Reshaping a minibinder for a bacterial cytidyltransferase-like domain

The surface in question is a patch of helices and neighbouring loops on a bacterial cytidyltransferase-like domain-containing protein. A 71-residue minibinder covers it mainly with strands and loops.

Target: MKVLTFGTFDNLHPGHIAYLSEAADMGDVTIIVARDQNVEHIKGRVPEGNEQERLLALEEVFPDATVVLGDNEDYLKPVRDAAPDVILMGYDQKLPPGVTEEDLPCPVQRAAAYNPEEYKSSLRRENG

Starting binder: MEEEVRKRFEEFKRELEKERGERFEMKIIDMGDFYVVLFYRKGSRRRYIAIFEERENEGASPFIYIFLRLR

Predicted starting complex, target first:
């Protein structure tokens, strides 16, 4: 099963890792990292980490994932190239400007909201 | 990294090995404000991720941790 994820992933925090770990548990993950230019266009400022730094950080934590940069012109190009079976979006994540779910080549699912207390409780129940 | 912190990660690894009946390699990634610790078998795609955040407390452990399983 091919799972697609996307985001800026600036200054990786536990919420990012929980989201991506849920994707990795579902199948083979492609992570699309937003280009600096696109982040600046949408948010009005550059990320603290440049796109290469953000990509490399993800590859270190998720060495089995396919990590790619987005496209400056076409938000859907890397989505088509990955040919995913499912897209996992963050709990309240939004699609890029001008993109609707109807534009996507596969179904969308939402990750659980990140809650440190919920994960600790889940771990304890699973362990015994 | 302090010796006590590494000792805690080693203890966690041993507990995981007991529970799962497997031996694991451990890779520690320092994220500044927290640690990510990967547990895996060489040649296997099955991995476990633990997140360890430092916190101030008077308890036995200086960490809050979150445990996640990868395929």
């Amino acid at each position: 099963m091919k799972v697609l994820t996307f985001g800026t992933f600036d200054n990786l925090h536990p919420g990012h890792i929980a989201y991506l770990s849920e994707a990795a548990d579902m199948g083979d993950v492609t992570i699309i990292v937003a280009r600096d230019q696109n982040v600046e266009h949408i948010k009005g400022r550059v990320p603290e980490g440049n796109e290469q730094e953000r990509l490399l950080a993800l590859e270190e934590v998720f060495p089995d994932a396919t990590v790619v940069l987005g496209d400056n012109e076409d938000y859907l190009k890397p989505v088509r190239d990955a040919a995913p079976d499912v897209i996992l979006m963050g709990y309240d994540q939004k699609l890029p400007p001008g993109v609707t779910e109807e534009d996507l080549p596969c179904p969308v699912q939402r990750a659980a909201a990140y809650n440190p207390e919920e994960y600790k409780s889940s771990l304890r129940r699973e362990n015994g | 990294m302090e010796e006590e912190v590494r000792k805690r990660f080693e203890e966690f690894k041993r507990e995981l090995e007991k529970e799962r009946g497997e031996r694991f390699e451990m890779k520690i990634i320092d994220m500044g404000d927290f640690y990510v610790v990967l547990f895996y078998r060489k040649g296997s795609r099955r991995r476990y991720i633990a997140i360890f955040e430092e916190r101030e407390n008077e308890g036995a452990s200086p960490f809050i941790y979150i445990f996640l399983r990868l395929r």

All structures and outcomes here come from comparing computed models, not from measurements. Each trial modifies the incumbent, the best design so far. Residues belong to the binder unless assigned to the target.

Trial 1 is p.Phe67Ile/p.Leu68Arg, in strand 4. Phe67 touches target Leu123, and Leu68 touches target Ala18, Ser21 and Tyr119. The pair seems to leave predicted affinity about where it was, so the incumbent stays. Ile67 keeps its partner, while Arg68 meets target Ser21 and Glu22, perhaps an even trade.

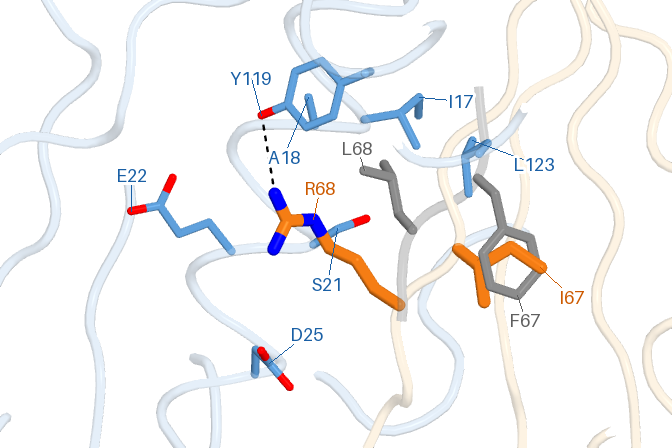
Replacements p.Phe67Ile/p.Leu68Arg, old side chains gray and new orange, with target residues including Ser21, Glu22 and Leu123 in blue. Here and below, any dashes link polar atoms that lie close in one sampled model; the discussion ignores those that don't recur across predictions.

Trial 2 is p.Glu53Ser/p.Leu68Pro. Glu53, in strand 3, rests against target Pro14, and Leu68 sits as before. The computed verdict is a roughly equivalent binder, which is not kept. Ser53 loses steady contact and Pro68 touches target Asp25. The binder shifts, and new contacts along strand 4 may offset the losses.

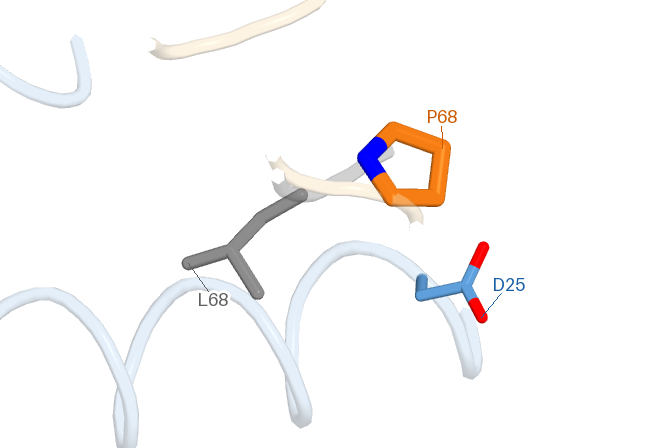
Replacement p.Leu68Pro by target Asp25, with the old binder laid onto the new pose.

Trial 3 is p.Leu38Tyr/p.Leu68Phe. Leu38, in strand 2, only grazes target Glu60, Val61 and Pro63, and Leu68 has its original partners. Modelled affinity moves upward, making this the incumbent. Tyr38 hydrogen-bonds to the backbone of target Val61, which a leucine side chain cannot do, and Phe68 covers target Ala18 and Ser21. A shift also brings Met31 and Val36 against target Val61. Either replacement could be responsible.

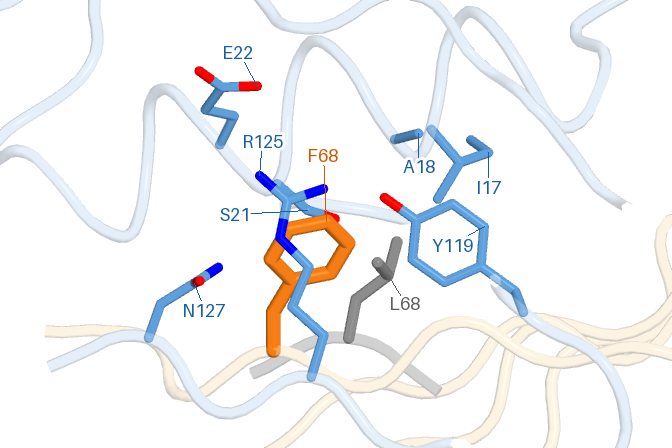
Replacement p.Leu68Phe near target Ala18, Ser21 and Glu22.

Trial 4 is p.Met31Ser/p.Val36Ile. Loop residue Met31 lies against target Leu12 and Val61, and strand 2's Val36 against target Ile17 and Val61. Predicted affinity goes sharply down, and the binder cannot be placed reliably. Serine may leave this greasy patch uncovered, or isoleucine may crowd it.

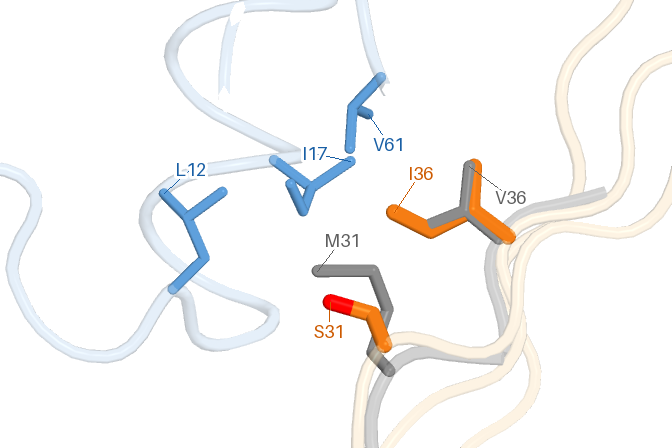
Replacements p.Met31Ser/p.Val36Ile, laid onto the earlier pose, with target Leu12, Ile17 and Val61.

Trial 5 is p.Ile64Val/p.Phe67Ile, in strand 4. Ile64 brushes target Pro116 and Tyr119, and Phe67 brushes target Arg125 and Glu126. The variant is predicted to bind more tightly and becomes the incumbent. Val64 meets target Lys120, Ile67 remains peripheral, and Arg46 takes over from Arg47 in a salt bridge to target Asp64. The smaller side chains may let the sheet settle better.

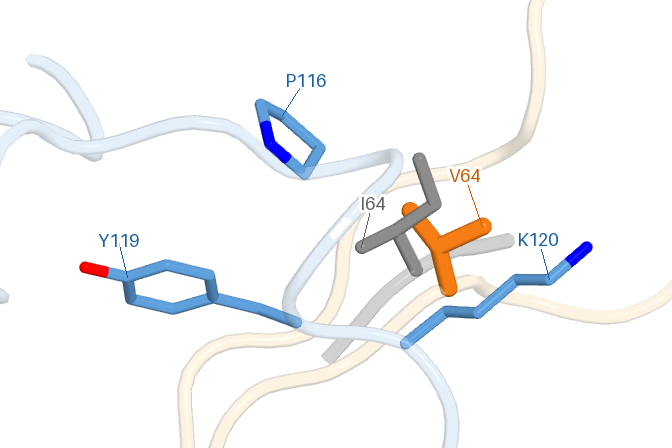
Replacement p.Ile64Val with target Pro116, Tyr119 and Lys120.

Trial 6 is p.Arg46Lys/p.Ile49Arg/p.Phe68Arg. Loop residue Arg46 contacts target Pro63 and Asp64, strand 3's Ile49 touches target Phe62, and Phe68 covers target Ala18, Ser21 and Glu22. Computed binding is greatly weakened relative to the incumbent. No dependable arrangement emerges, so contacts cannot single out a cause.

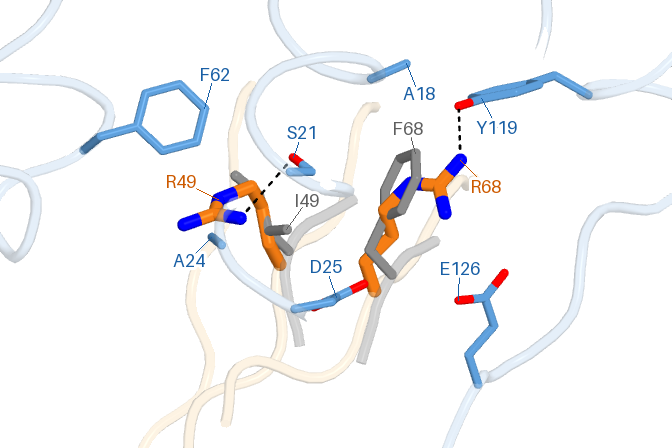
Replacements p.Ile49Arg/p.Phe68Arg near target Ala18, Ser21 and Phe62.

Trial 7 is p.Ile49Arg/p.Phe68Arg, changing the same two hydrophobic contacts while retaining Arg46. This too appears to leave predicted affinity far lower, with no trustworthy placement. The failure therefore does not require Lys46. Burying a charge beside target Phe62 is a plausible cause.

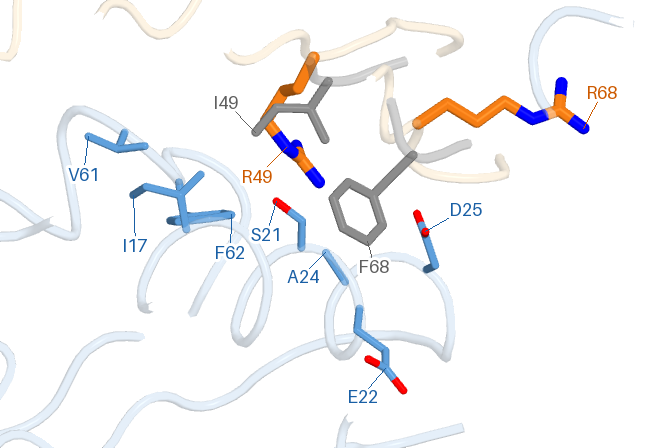
Replacements p.Ile49Arg/p.Phe68Arg with target Ser21, Glu22, Val61 and Phe62.

Trial 8 is p.Arg45Lys/p.Ile66Phe/p.Phe68Arg. Loop residue Arg45 has no steady partner, strand 4's Ile66 touches target Tyr119, and Phe68 still covers target Ala18, Ser21 and Glu22. The modelled verdict is a much improved binder, and the new incumbent. Lys45 stays free, Phe66 lies against target Ala18 and Tyr114, and Arg68 hydrogen-bonds to target Ser21 and forms a salt bridge with target Glu22. The binder shifts, bringing Phe12 and Glu15 onto target Tyr119. Since Arg68 brings no net gain in trial 1, it may need these surroundings to pay off.

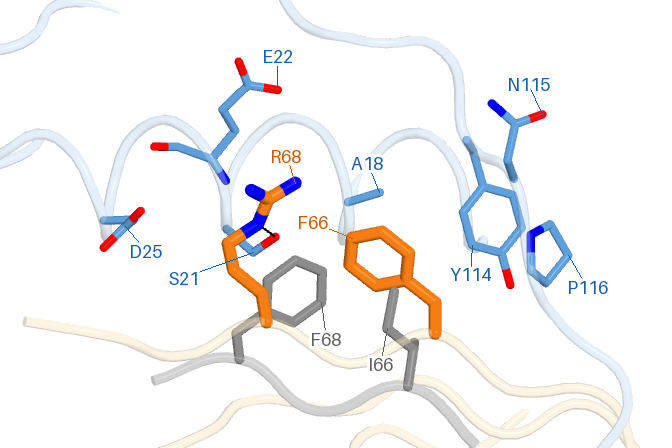
Replacements p.Ile66Phe/p.Phe68Arg with target Ala18, Ser21, Glu22 and Tyr114.

Trial 9 is p.Arg46Lys/p.Ile49Arg. Arg46 still pairs with target Asp64, and Ile49 now touches target Ser21 and Phe62. Expected affinity moves steeply downward, and the binder's position becomes uncertain. Charge at position 49 is again the suspect, though Lys46 may contribute.

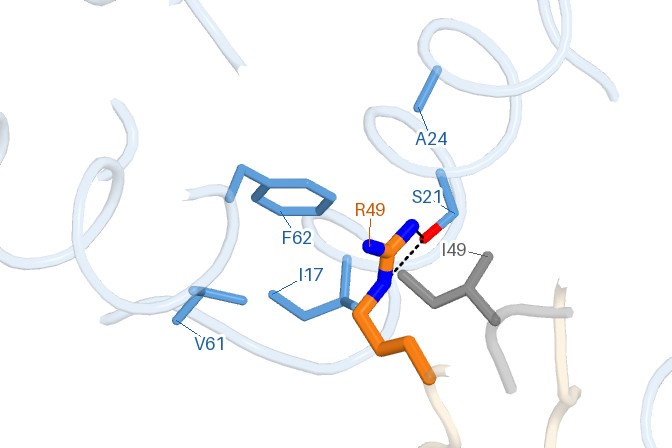
Replacement p.Ile49Arg among target Ile17, Ser21 and Phe62.

Trial 10 is p.Phe12Val/p.Val64Leu. Phe12, in helix 1, leans on target Tyr119, and Val64 on target Pro116, Glu117 and Glu118. Predicted affinity goes down. Both new residues merely skim the target, and Glu15 loses its hydrogen bond to target Tyr119. Valine may be too short at 12, or leucine a poor fit at 64.

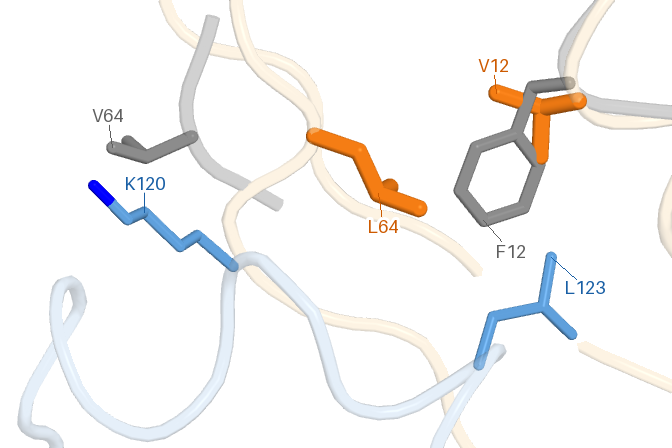
Replacements p.Phe12Val/p.Val64Leu near target Lys120 and Leu123, with the old binder laid onto the new pose.

Trial 11 is p.Phe12Ala/p.Ser61Asn. Phe12 contacts target Tyr119, while loop residue Ser61 grazes target Glu118. The variant is expected to bind far more loosely. Neither new residue holds a contact, the binder shifts, and Glu15 leaves target Tyr119 and Ser121. As in trial 10, losing the aromatic ring may unseat the helix.

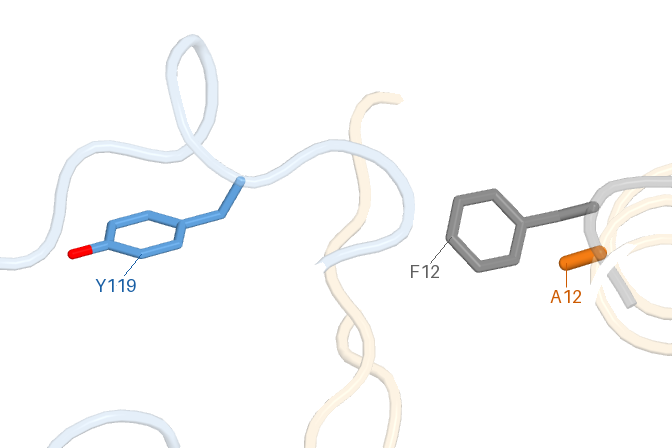
Replacement p.Phe12Ala with target Tyr119.

Trial 12 is p.Val37Ala/p.Ala60Ser, at strand 2 and loop positions without steady target contacts. Modelled binding is much weaker than the incumbent's. The new residues have no steady partners either, yet the binder shifts and Phe12 and Glu15 lose target Tyr119. Direct contacts at the replaced sites do not explain this.

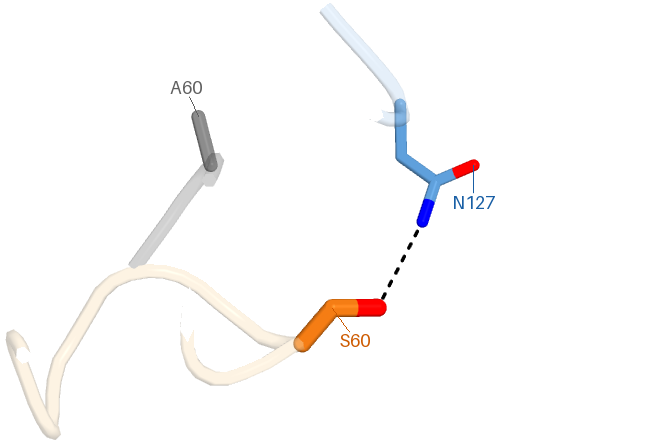
Replacement p.Ala60Ser near target Asn127, with the old binder laid onto the new pose.

Trial 13 is p.Lys7Arg/p.Ile49Arg. Lys7, in helix 1, has no lasting target contact, and Ile49 sits against target Ser21 and Phe62. The pair would seem to leave computed affinity far lower, with no reliable complex. Since the other replacement is conservative, suspicion of Arg49 grows.

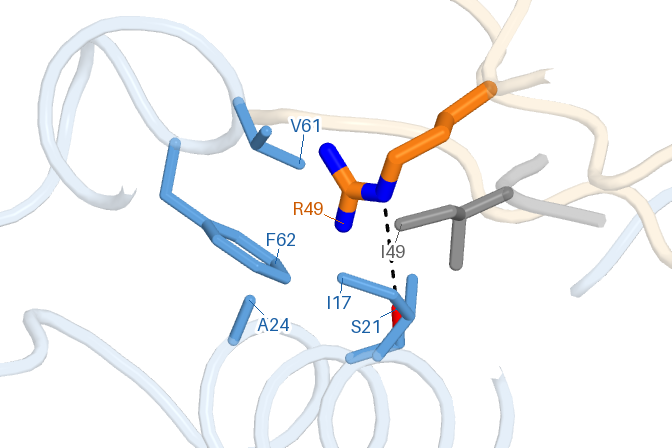
Replacement p.Ile49Arg beside target Ser21, Val61 and Phe62.

Trial 14 is p.Tyr38Val/p.Ser44Glu. Tyr38 hydrogen-bonds to the backbone of target Val61, while loop residue Ser44 has no steady partner. The predicted verdict is a severely impaired binder. Neither new residue engages the target, and the shifted helix loses target Tyr119. The tyrosine's bond may help set the binder's orientation.

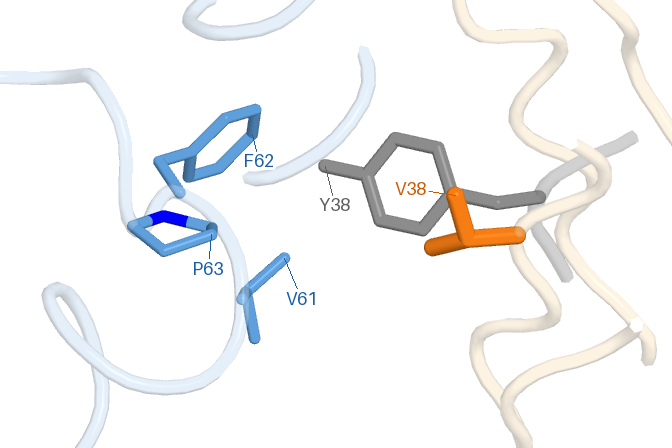
Replacement p.Tyr38Val with target Val61, Phe62 and Pro63.

Trial 15 is p.Tyr38Ile/p.Ser61His, changing that same hydrogen-bonding tyrosine and the serine near target Glu118. Modelled affinity moves far downward. Ile38 scarcely reaches target Val61, His61 finds no partner, and the helix again loses target Tyr119. Hydrophobicity alone seems not to substitute for tyrosine's reach and hydroxyl, although His61 may share the blame.

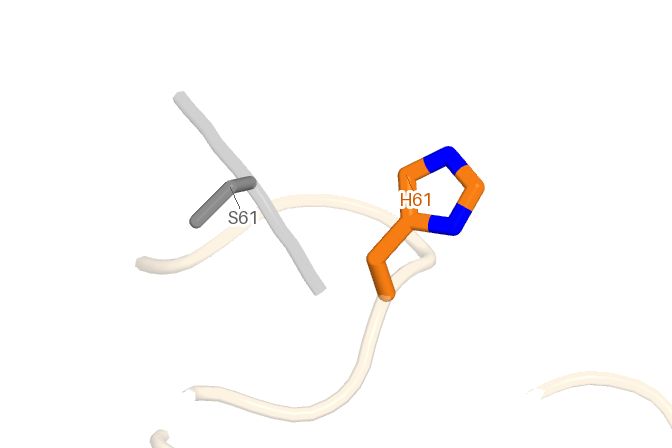
Replacement p.Ser61His, with the old binder laid onto the new pose and no target residue close enough to draw.

Trial 16 is p.Tyr65Trp/p.Arg68Tyr. Tyr65, in strand 4, runs along target residues 117 to 119 and hydrogen-bonds to target Glu117, while Arg68 bonds to target Ser21 and Glu22. Predicted affinity drops sharply. Trp65 moves to target Ser121 and Arg124, and Tyr68 touches target Ala18, Ser21 and Glu22 without those bonds. Lost polar pairing at either site could account for it.

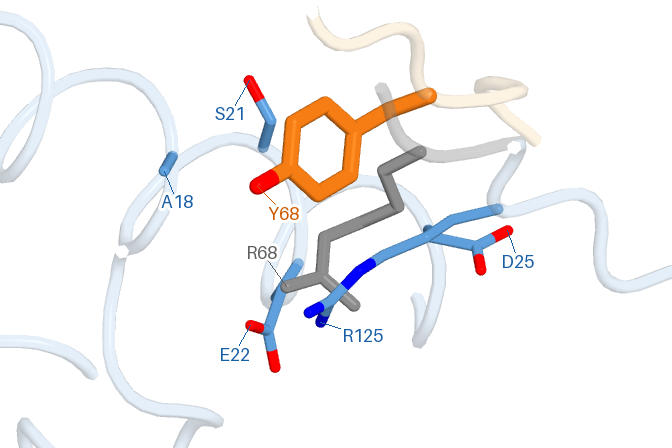
Replacement p.Arg68Tyr with target Ala18, Ser21 and Glu22.

Trial 17 is p.Glu11Tyr/p.Glu53Phe. Glu11, in helix 1, skims target Tyr119 and Ser121, while Glu53 touches target Pro14 and hydrogen-bonds to target Tyr114. The variant is computed to bind much more loosely. Tyr11 has no steady contact, Phe53 only grazes target Pro14, and the helix lets go of target Tyr119. Phenylalanine cannot make glutamate's hydrogen bond, which may be part of the cost.

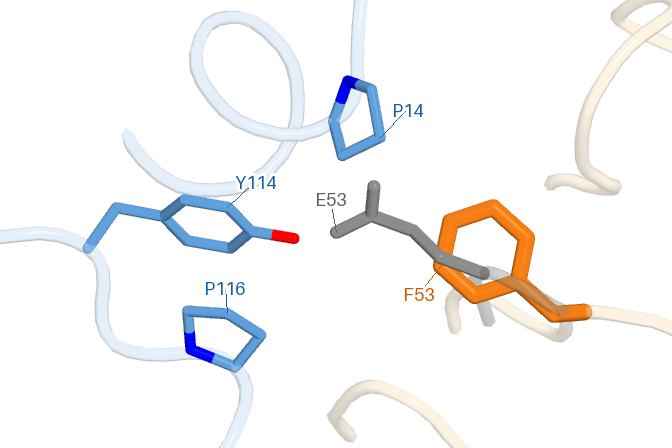
Replacement p.Glu53Phe with target Pro14, Tyr114 and Pro116.

The best design is the one from trial 8, carrying p.Leu38Tyr/p.Arg45Lys/p.Ile64Val/p.Ile66Phe/p.Phe67Ile/p.Leu68Arg. It is predicted to bind far better than the start, with a confidently modelled interface.

Final binder: MEEEVRKRFEEFKRELEKERGERFEMKIIDMGDFYVVYFYRKGSKRRYIAIFEERENEGASPFVYFIRRLR

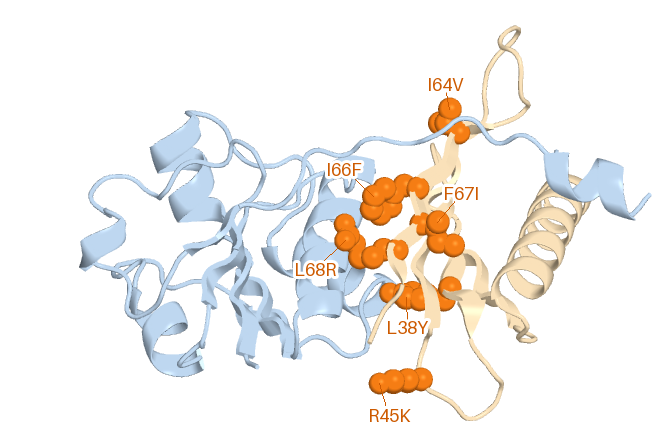
The final complex, target pale blue and binder pale orange, with side chains that differ from the start as orange spheres.

The predictions favor a hydrophobic centre, with Met31, Phe34, Val36, Ile49, Ile51 and Phe66 covering target Leu12, Pro14, Ile17, Ala18, Val61, Phe62 and Tyr114. Around it they favor matched polar groups: Tyr38 for the backbone of target Val61, Arg46 for target Asp64, Glu53 for target Tyr114, and Arg68 for target Ser21 and Glu22. Phe63 and Tyr65, flanking a compact Val64, pair backbone to backbone with target Tyr119 and Glu117, while aromatic Phe12 and hydrogen-bonding Glu15 also hold target Tyr119.

They argue against arginine at 49, small residues at 12, aliphatic residues at 38, and trading the polar bonds at 53, 65 and 68 for aromatic bulk. Even replacements away from the interface can dislodge the modelled helix. Because every trial combines replacements, these single-position preferences remain inferences.